# Substitutions in a minibinder against a BolA/IbaG family protein

The target is a bacterial BolA/IbaG family iron-sulfur metabolism protein.

Target sequence: MIEDLQERIESAIPEAVVEVSGEGNRFEIRVVAQAFEGLSRVKRQQAVYAAIGDLISSGAVHAVTIRALTPAEAG

Starting minibinder sequence: HRVTGRDLDEALKPVDRLGFKREILSRERRGGRVRLTVYFEPPDGHEYLIAVQHPEREFLAELRETLRAFLRAVEAQ

Folding the sequences together gives this model.
Amino acid sequence: MIEDLQERIESAIPEAVVEVSGEGNRFEIRVVAQAFEGLSRVKRQQAVYAAIGDLISSGAVHAVTIRALTPAEAG
Amino acid sequence: HRVTGRDLDEALKPVDRLGFKREILSRERRGGRVRLTVYFEPPDGHEYLIAVQHPEREFLAELRETLRAFLRAVEAQ
């Protein structure tokens, strides 16, 4: 599951640095991408969620927490 | 044990007390499960999205646990 989440997000967002951690069916996701520059904060989150939302809908994933940052914000 | 908007507001109070702005982006019921997507914006930090899905009977308890874990992770940053 961790690898699947990471791969889906990396495929959807160019040059994204993706860190996924978690246990069982709960995951925390941190995405750093220059592509977020110029997007509203909500649109950044929605871009990440769009890559993985079907895993939540199907019940394979019960909970995710998504953090989406530009490289400047990640420091 | 139907999950109401008031129930969600009560569960979200610990996040609200920390000054987070929050917006429920979606709330759906399907097949006896509740799915919630909530956007959070801390006053001086980076935004988060939390998406959860659990059976309706368990939903509020599971949401509270998810939010507790979330807040612990934010404070550790």
């Amino acid at each position: 599951m961790i690898e699947d989440l990471q791969e889906r997000i990396e495929s959807a967002i160019p040059e994204a640095v993706v860190e996924v951690s978690g246990e069982g069916n709960r995951f925390e996701i941190r995405v750093v991408a220059q592509a977020f520059e110029g997007l509203s904060r909500v649109k950044r989150q929605q871009a990440v969620y769009a890559a993985i939302g079907d895993l939540i809908s199907s019940g394979a994933v019960h909970a995710v927490t998504i953090r989406a940052l530009t490289p400047a914000e990640a420091g | 044990h139907r999950v109401t908007g008031r129930d969600l507001d009560e569960a979200l109070k610990p996040v609200d007390r920390l000054g987070f702005k929050r917006e429920i982006l979606s709330r759906e019921r399907r097949g006896g499960r509740v799915r919630l997507t909530v956007y959070f914006e801390p006053p001086d930090g980076h935004e988060y999205l939390i998406a959860v899905q659990h059976p309706e009977r368990e939903f509020l308890a599971e949401l509270r646990e998810t939010l507790r874990a979330f807040l612990r992770a934010v404070e550790a940053q």

All structures and binding effects described here are computer predictions rather than measurements.

## A73L

A73, in the binder's second helix, only grazes the target's E28. What happens when it becomes a leucine?

Predicted binding stays about the same, and the starting design remains the running best. L73 does reach far enough to rest against E28, but a hydrocarbon side chain may have little to gain from a charged partner.

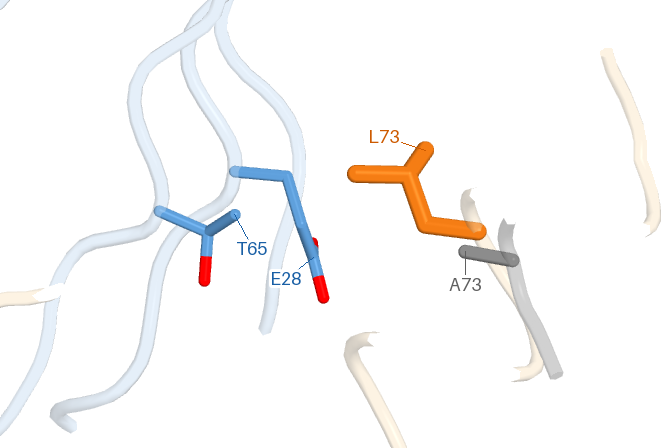
A73L beside target E28 and T65, with the old side chain in gray, the new one in orange and target residues in blue. The close-ups each come from a single predicted structure, whose polar contacts are dashed; the discussion ignores those that don't recur across predictions.

## E62F

On the same helix, the binder's E62 forms a salt bridge with target R26. How does phenylalanine fare in its place?

The substitution is predicted to strengthen binding, and this mutant becomes the running best. F62 lies against target R26, H62 and A63, and binder H54 gains a hydrogen bond to target H62, although some contacts elsewhere drop out. A broad ring covering this patch is probably worth more than the charge pair it replaces.

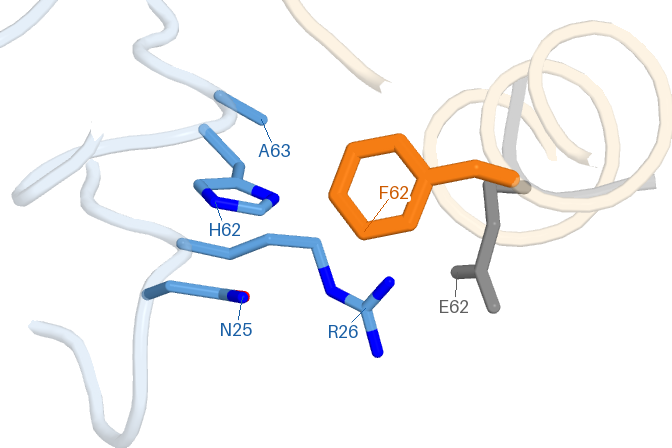
E62F with target N25, R26, H62 and A63.

## F70Y

Binder F70, also in the second helix, sits against T65 on a target strand. Does it matter if the ring acquires a hydroxyl?

It does: the modelled interface deteriorates, so F70 stays. Y70 still touches T65, and the contacts offer no clear explanation. One possibility is that the hydroxyl loses some access to water without finding a partner.

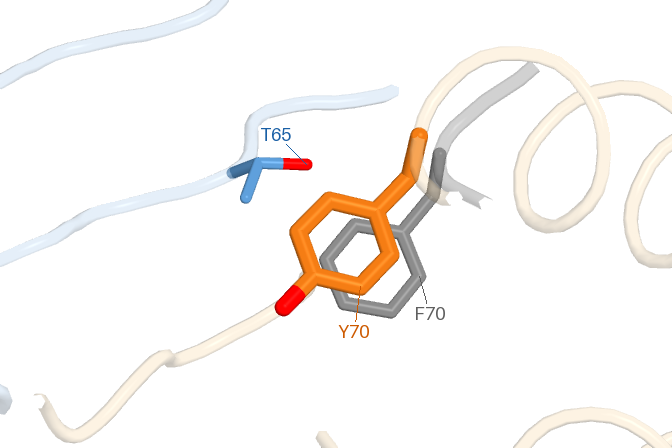
F70Y next to target T65.

## Q53A/F62D

Q53, in the binder's third strand, touches target I56, hydrogen-bonds to its backbone and pairs main chain to main chain with target H62. Binder F62 covers target R26, H62 and A63. What comes of changing them to alanine and aspartate?

The pair is predicted to weaken binding and is set aside. A53 keeps the main-chain pairing and still touches I56 but loses the side-chain hydrogen bond, while D62 trades the ring's broad contact for a salt bridge to R26. Losing the ring is a plausible cost, given E62F, but either substitution could contribute.

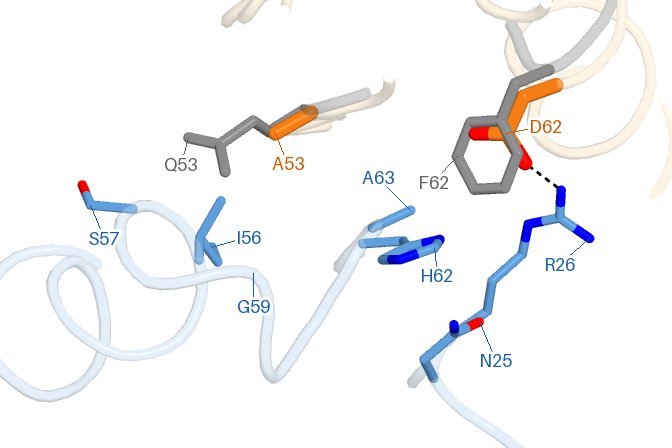
Q53A/F62D among target residues including R26, I56, H62 and A63.

## R35F

In the running best, R35 on the binder's second strand leans on target S57. What does a phenylalanine do here?

The modelled interface improves, and R35F is carried forward alongside E62F. F35 keeps the contact with S57. Nearby, binder Q53 moves its hydrogen bond from the backbone of target I56 to that of V61 and settles against target H62. An uncharged ring may suit this helical patch better than a long, flexible arginine.

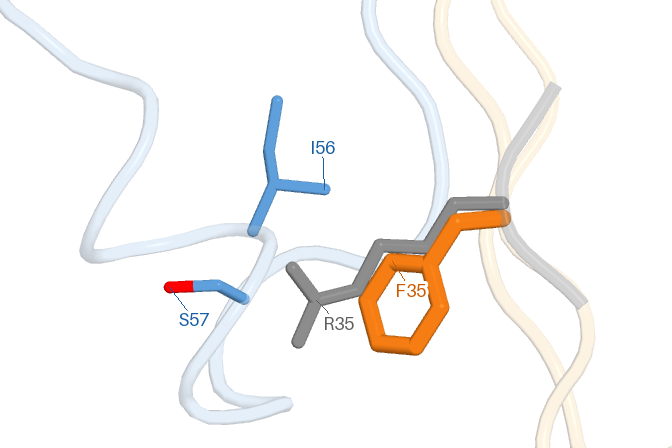
R35F beside target I56 and S57.

## H46S/A73L

H46, in a binder loop, rests on target L69 and E73, while binder A73 now has no lasting contact with the target. What if the first becomes serine and the second leucine?

This mutant is predicted to strengthen binding greatly, and both substitutions join the running best. S46 only brushes target R67, and L73 lies against target E28. A73L alone made little difference earlier, which hints that removing the bulky histidine eases the fit of the loop. However, that test used a different background, and H46S is not isolated here, so the gain belongs to the pair.

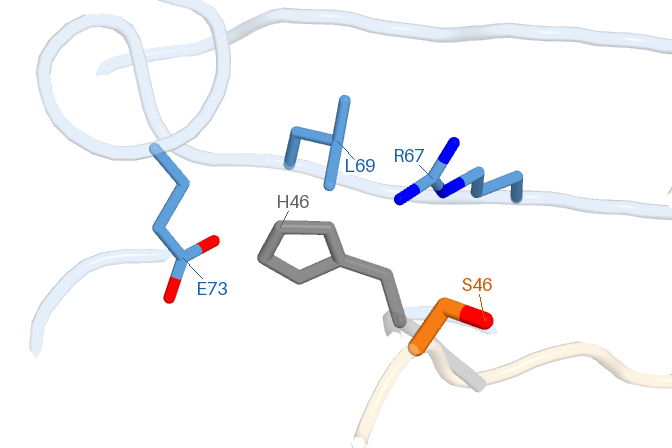
H46S with target R67, L69 and E73.

## E65K

E65, in the binder's second helix, makes a salt bridge with target R26. How does the interface respond when lysine reverses the charge?

The modelled interface is about as good as before, and the running best keeps E65. K65 lies along R26 despite their like charges. This salt bridge appears to contribute little, perhaps because water screens it.

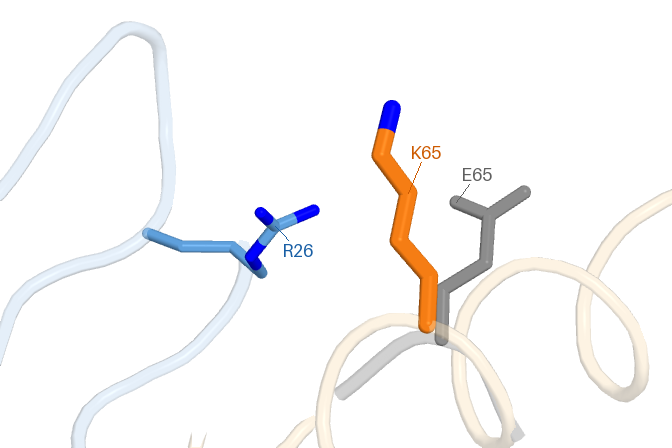
E65K beside target R26.

## I50V

Binder I50, in the third strand, touches target T65. What changes with valine, which is one carbon smaller?

Predicted binding is essentially unchanged, and I50 is retained. V50 still reaches T65, with some reshuffling of contacts elsewhere. Both side chains are branched, hydrophobic and well suited to strands, which probably makes them interchangeable here.

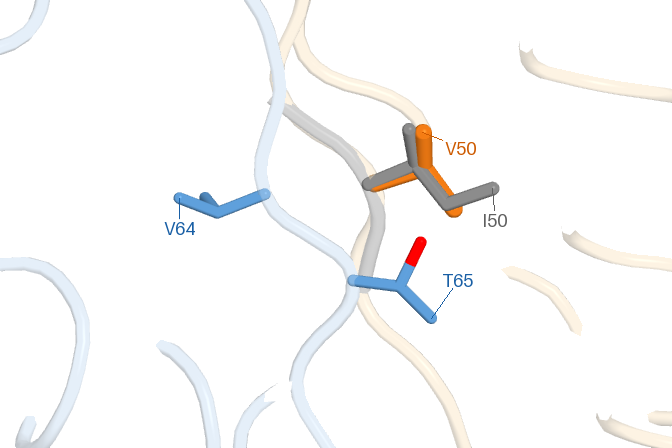
I50V with target V64 and T65.

## A51S/F62V

A51, in the binder's third strand, nestles against target Y49 and shares a backbone hydrogen bond with target V64. Binder F62 spans target R26, H62 and A63. How do serine and valine compare at these positions?

The modelled interface deteriorates sharply, and neither is kept. S51 preserves the alanine's contacts, but V62 hardly reaches R26 and leaves H62 and A63. Binder F35 and Y39 also lose contacts with the target's helices. Valine is likely too small for its patch, though a hydroxyl beside target Y49 could carry its own cost.

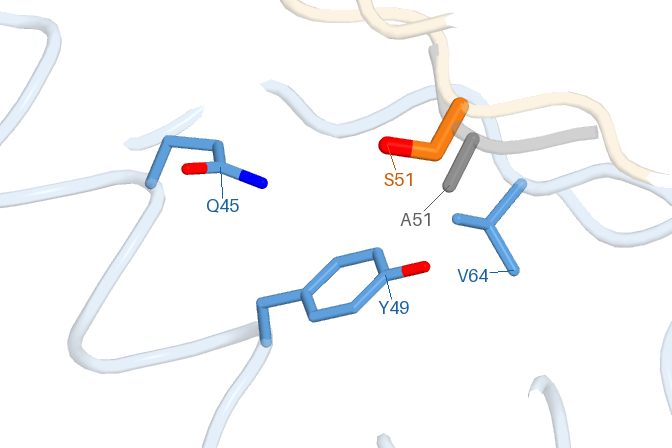
A51S with target Q45, Y49 and V64.

## T66D

T66, in the binder's second helix, lies against target R26 and hydrogen-bonds to it. What happens when that arginine is offered an aspartate?

The substitution is predicted to weaken binding severely, so T66 stays. D66 does form a salt bridge with R26, but binder H54 and F62 lose their hold on target H62, and binder I50 parts from target T65. Aspartate is a poor helix former and costly to shield from water, so it may unsettle the surrounding fit.

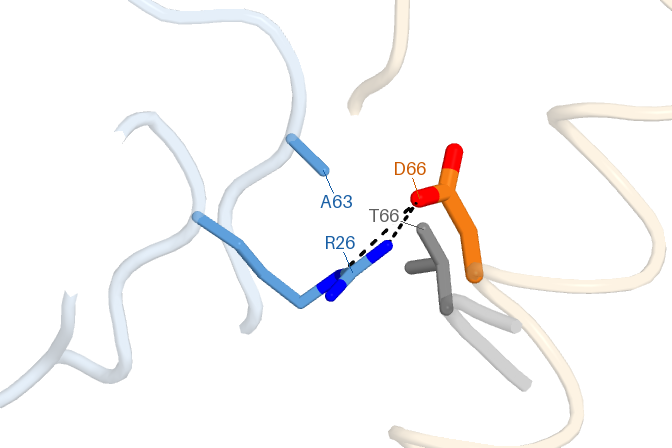
T66D beside target R26 and A63.

## E47Y/L49D

The binder's loop residue E47 forms a salt bridge with target R41 and a backbone hydrogen bond to target Q45. Binder L49, in the third strand, fits among target Q45, Y49 and I66 and pairs with the I66 backbone. What follows from tyrosine at 47 and aspartate at 49?

Predicted binding weakens greatly, and the running best stands. Y47 touches R41 and hydrogen-bonds to target R44, E73 and the A68 backbone, but the salt bridge is gone. D49 retains the backbone pairing and the Q45 contact while losing the packing against Y49 and I66. A charge in this largely hydrophobic spot is a likely cost, although it cannot be separated from the change at 47.

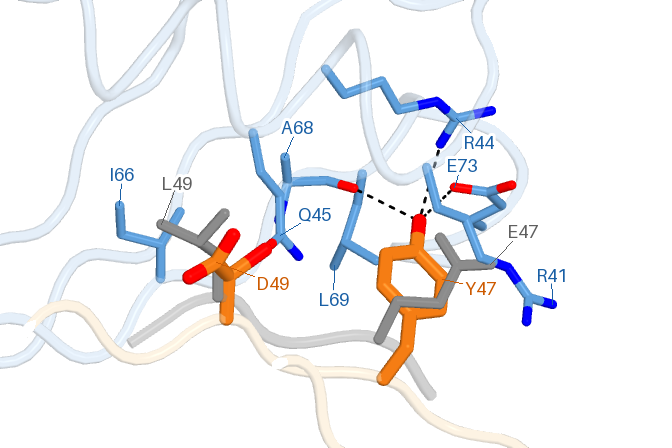
E47Y/L49D among target residues including R41, R44, Q45, I66, A68 and E73.

## Q77I

Q77, at the binder's C-terminus, hydrogen-bonds to target R67. How does an isoleucine do there?

The modelled interface deteriorates, leaving Q77 in place. I77 makes only glancing contact with R67, and binder L49 slips away from target Y49. The arginine seems to favor a polar partner that can accept a hydrogen bond.

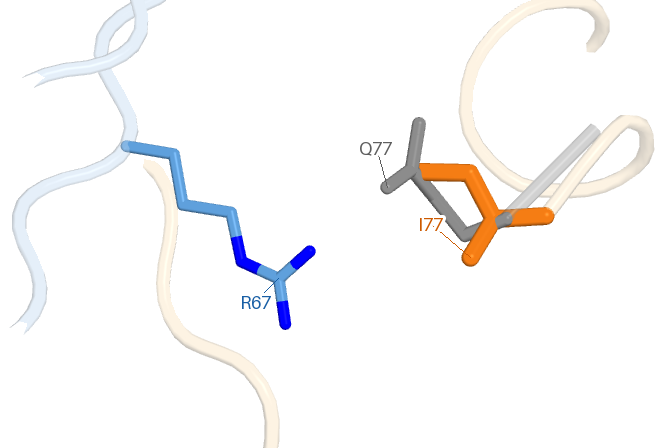
Q77I next to target R67.

## F62Y

The ring of binder F62 lies across target R26, H62 and A63. What is the effect of making it a tyrosine?

There is no appreciable change in predicted binding, and F62 is kept. Y62 covers the same residues and adds a hydrogen bond to target N25. The ring appears to be what counts, with the hydroxyl simply tolerated.

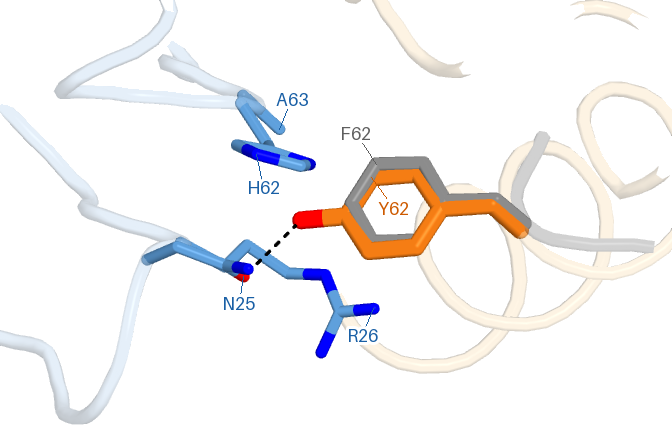
F62Y with target N25, R26, H62 and A63.

## F70H

Binder F70 rests on target T65. What if it becomes histidine, a smaller and more polar ring?

Binding is predicted to weaken substantially, and the mutant is dropped. H70 scarcely meets T65, binder E47 loses its backbone hydrogen bond to target Q45, and binder L49 leaves target Y49. The large nonpolar ring may help seat the binder well beyond its own contact.

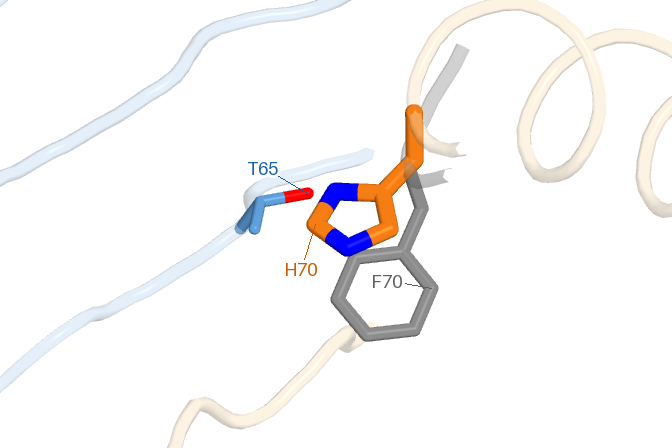
F70H beside target T65.

## Q53N/E65Q

Binder Q53 now touches target I56 and H62 and hydrogen-bonds to the backbones of V61 and H62, while binder E65 pairs with target R26. How does the design respond to a shorter amide at 53 and a neutral one at 65?

The modelled interface deteriorates, so neither is adopted. N53 keeps those hydrogen bonds and adds one to the I56 backbone, but no longer packs against I56. Q65 only skims R26, and binder F35 and Y39 lose contacts with the target's helices. Since position 65 tolerates even lysine, the shorter side chain at 53 is the likelier cause, though it is not tested alone.

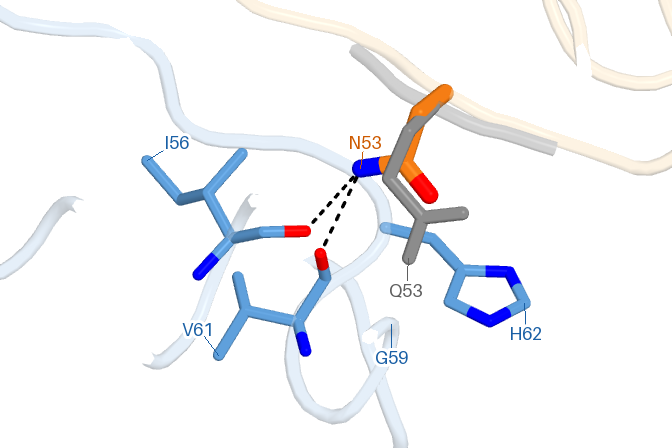
Q53N with target I56, G59, V61 and H62.

## E47I/F70I

Binder E47 holds target R41 in a salt bridge, and binder F70 sits on target T65. What does isoleucine at both positions bring?

A large weakening of binding is predicted, and the running best is unchanged. I47 still touches R41 and keeps the backbone hydrogen bond to target Q45, but has no charge to offer. I70 remains on T65. The missing salt bridge and the missing ring could both contribute.

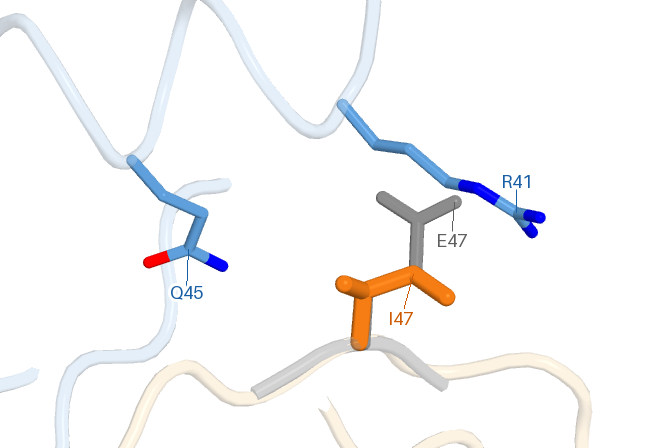
E47I beside target R41 and Q45.

## E41Y/E47T

E41, in the binder's second strand, and E47, in the following loop, both form salt bridges with target R41. What happens with tyrosine and threonine in their places?

The mutant is predicted to weaken binding, and both glutamates stay. Y41 finds no stable partner on the target, while T47 keeps touching R41 and retains the backbone hydrogen bond to target Q45. Leaving R41 without its acidic partners is the likely reason, though each substitution's share is unknown.

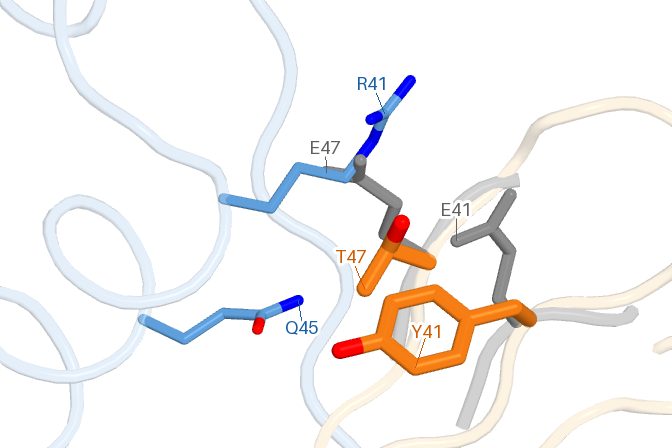
E41Y/E47T with target R41 and Q45.

## F70T

Binder F70 meets target T65 with a nonpolar ring. How does a small, polar threonine compare?

The modelled interface deteriorates, and F70 is retained. T70 hydrogen-bonds to T65, but binder F35, Y39 and E47 lose contacts with target I56, V42 and Q45, respectively. As every mutant replacing F70 fares worse, the site probably favors phenylalanine's combination of size, flatness and nonpolar character.

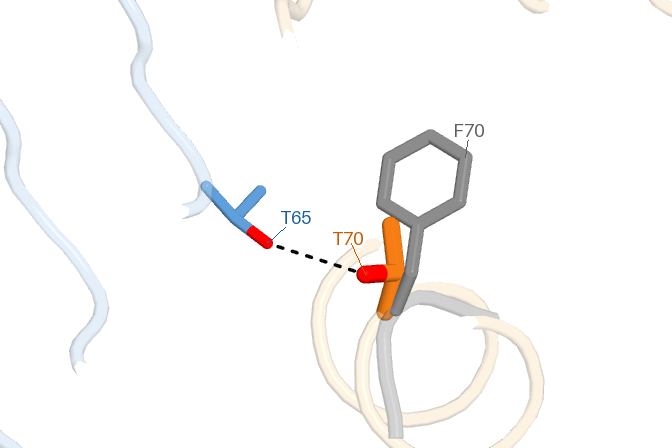
F70T next to target T65.

## The best design: R35F/H46S/E62F/A73L

The overall best carries R35F/H46S/E62F/A73L. It is predicted to bind far better than the starting design, and its interface is modelled with confidence.

Final sequence: HRVTGRDLDEALKPVDRLGFKREILSRERRGGRVFLTVYFEPPDGSEYLIAVQHPEREFLAFLRETLRAFLRLVEAQ

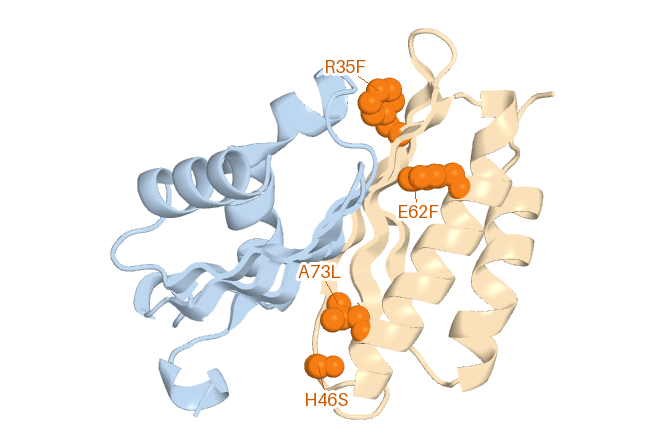
The whole final complex, with the target in pale blue, the binder in pale orange and the side chains that differ from the start as orange spheres.

## What this target wants from a binder

The predictions favor a binder strand that pairs with the target's backbone, joining binder L49, A51 and Q53 to target I66, V64 and H62. Along that strand, the best models have leucine at 49, isoleucine or valine at 50, alanine at 51 and glutamine at 53.

On the binder's second helix, they favor phenylalanine or tyrosine at 62, threonine at 66 and phenylalanine specifically at 70, while the charge at 65 matters little. Elsewhere on the binder, they favor phenylalanine at 35, glutamates at 41 and 47 facing target R41, and a hydrogen-bonding side chain at 77 for target R67. Serine at 46 and leucine at 73 are favored as a pair.

The predictions argue against aspartate at binder position 66, any tested replacement for F70, and isoleucine at 77. Less directly, the double mutants argue against a charge at 49, a small side chain at 53 or 62, and removing the acids around target R41. A new salt bridge or hydrogen bond is not enough to improve predicted binding in these mutants, especially when it comes at the expense of existing packing.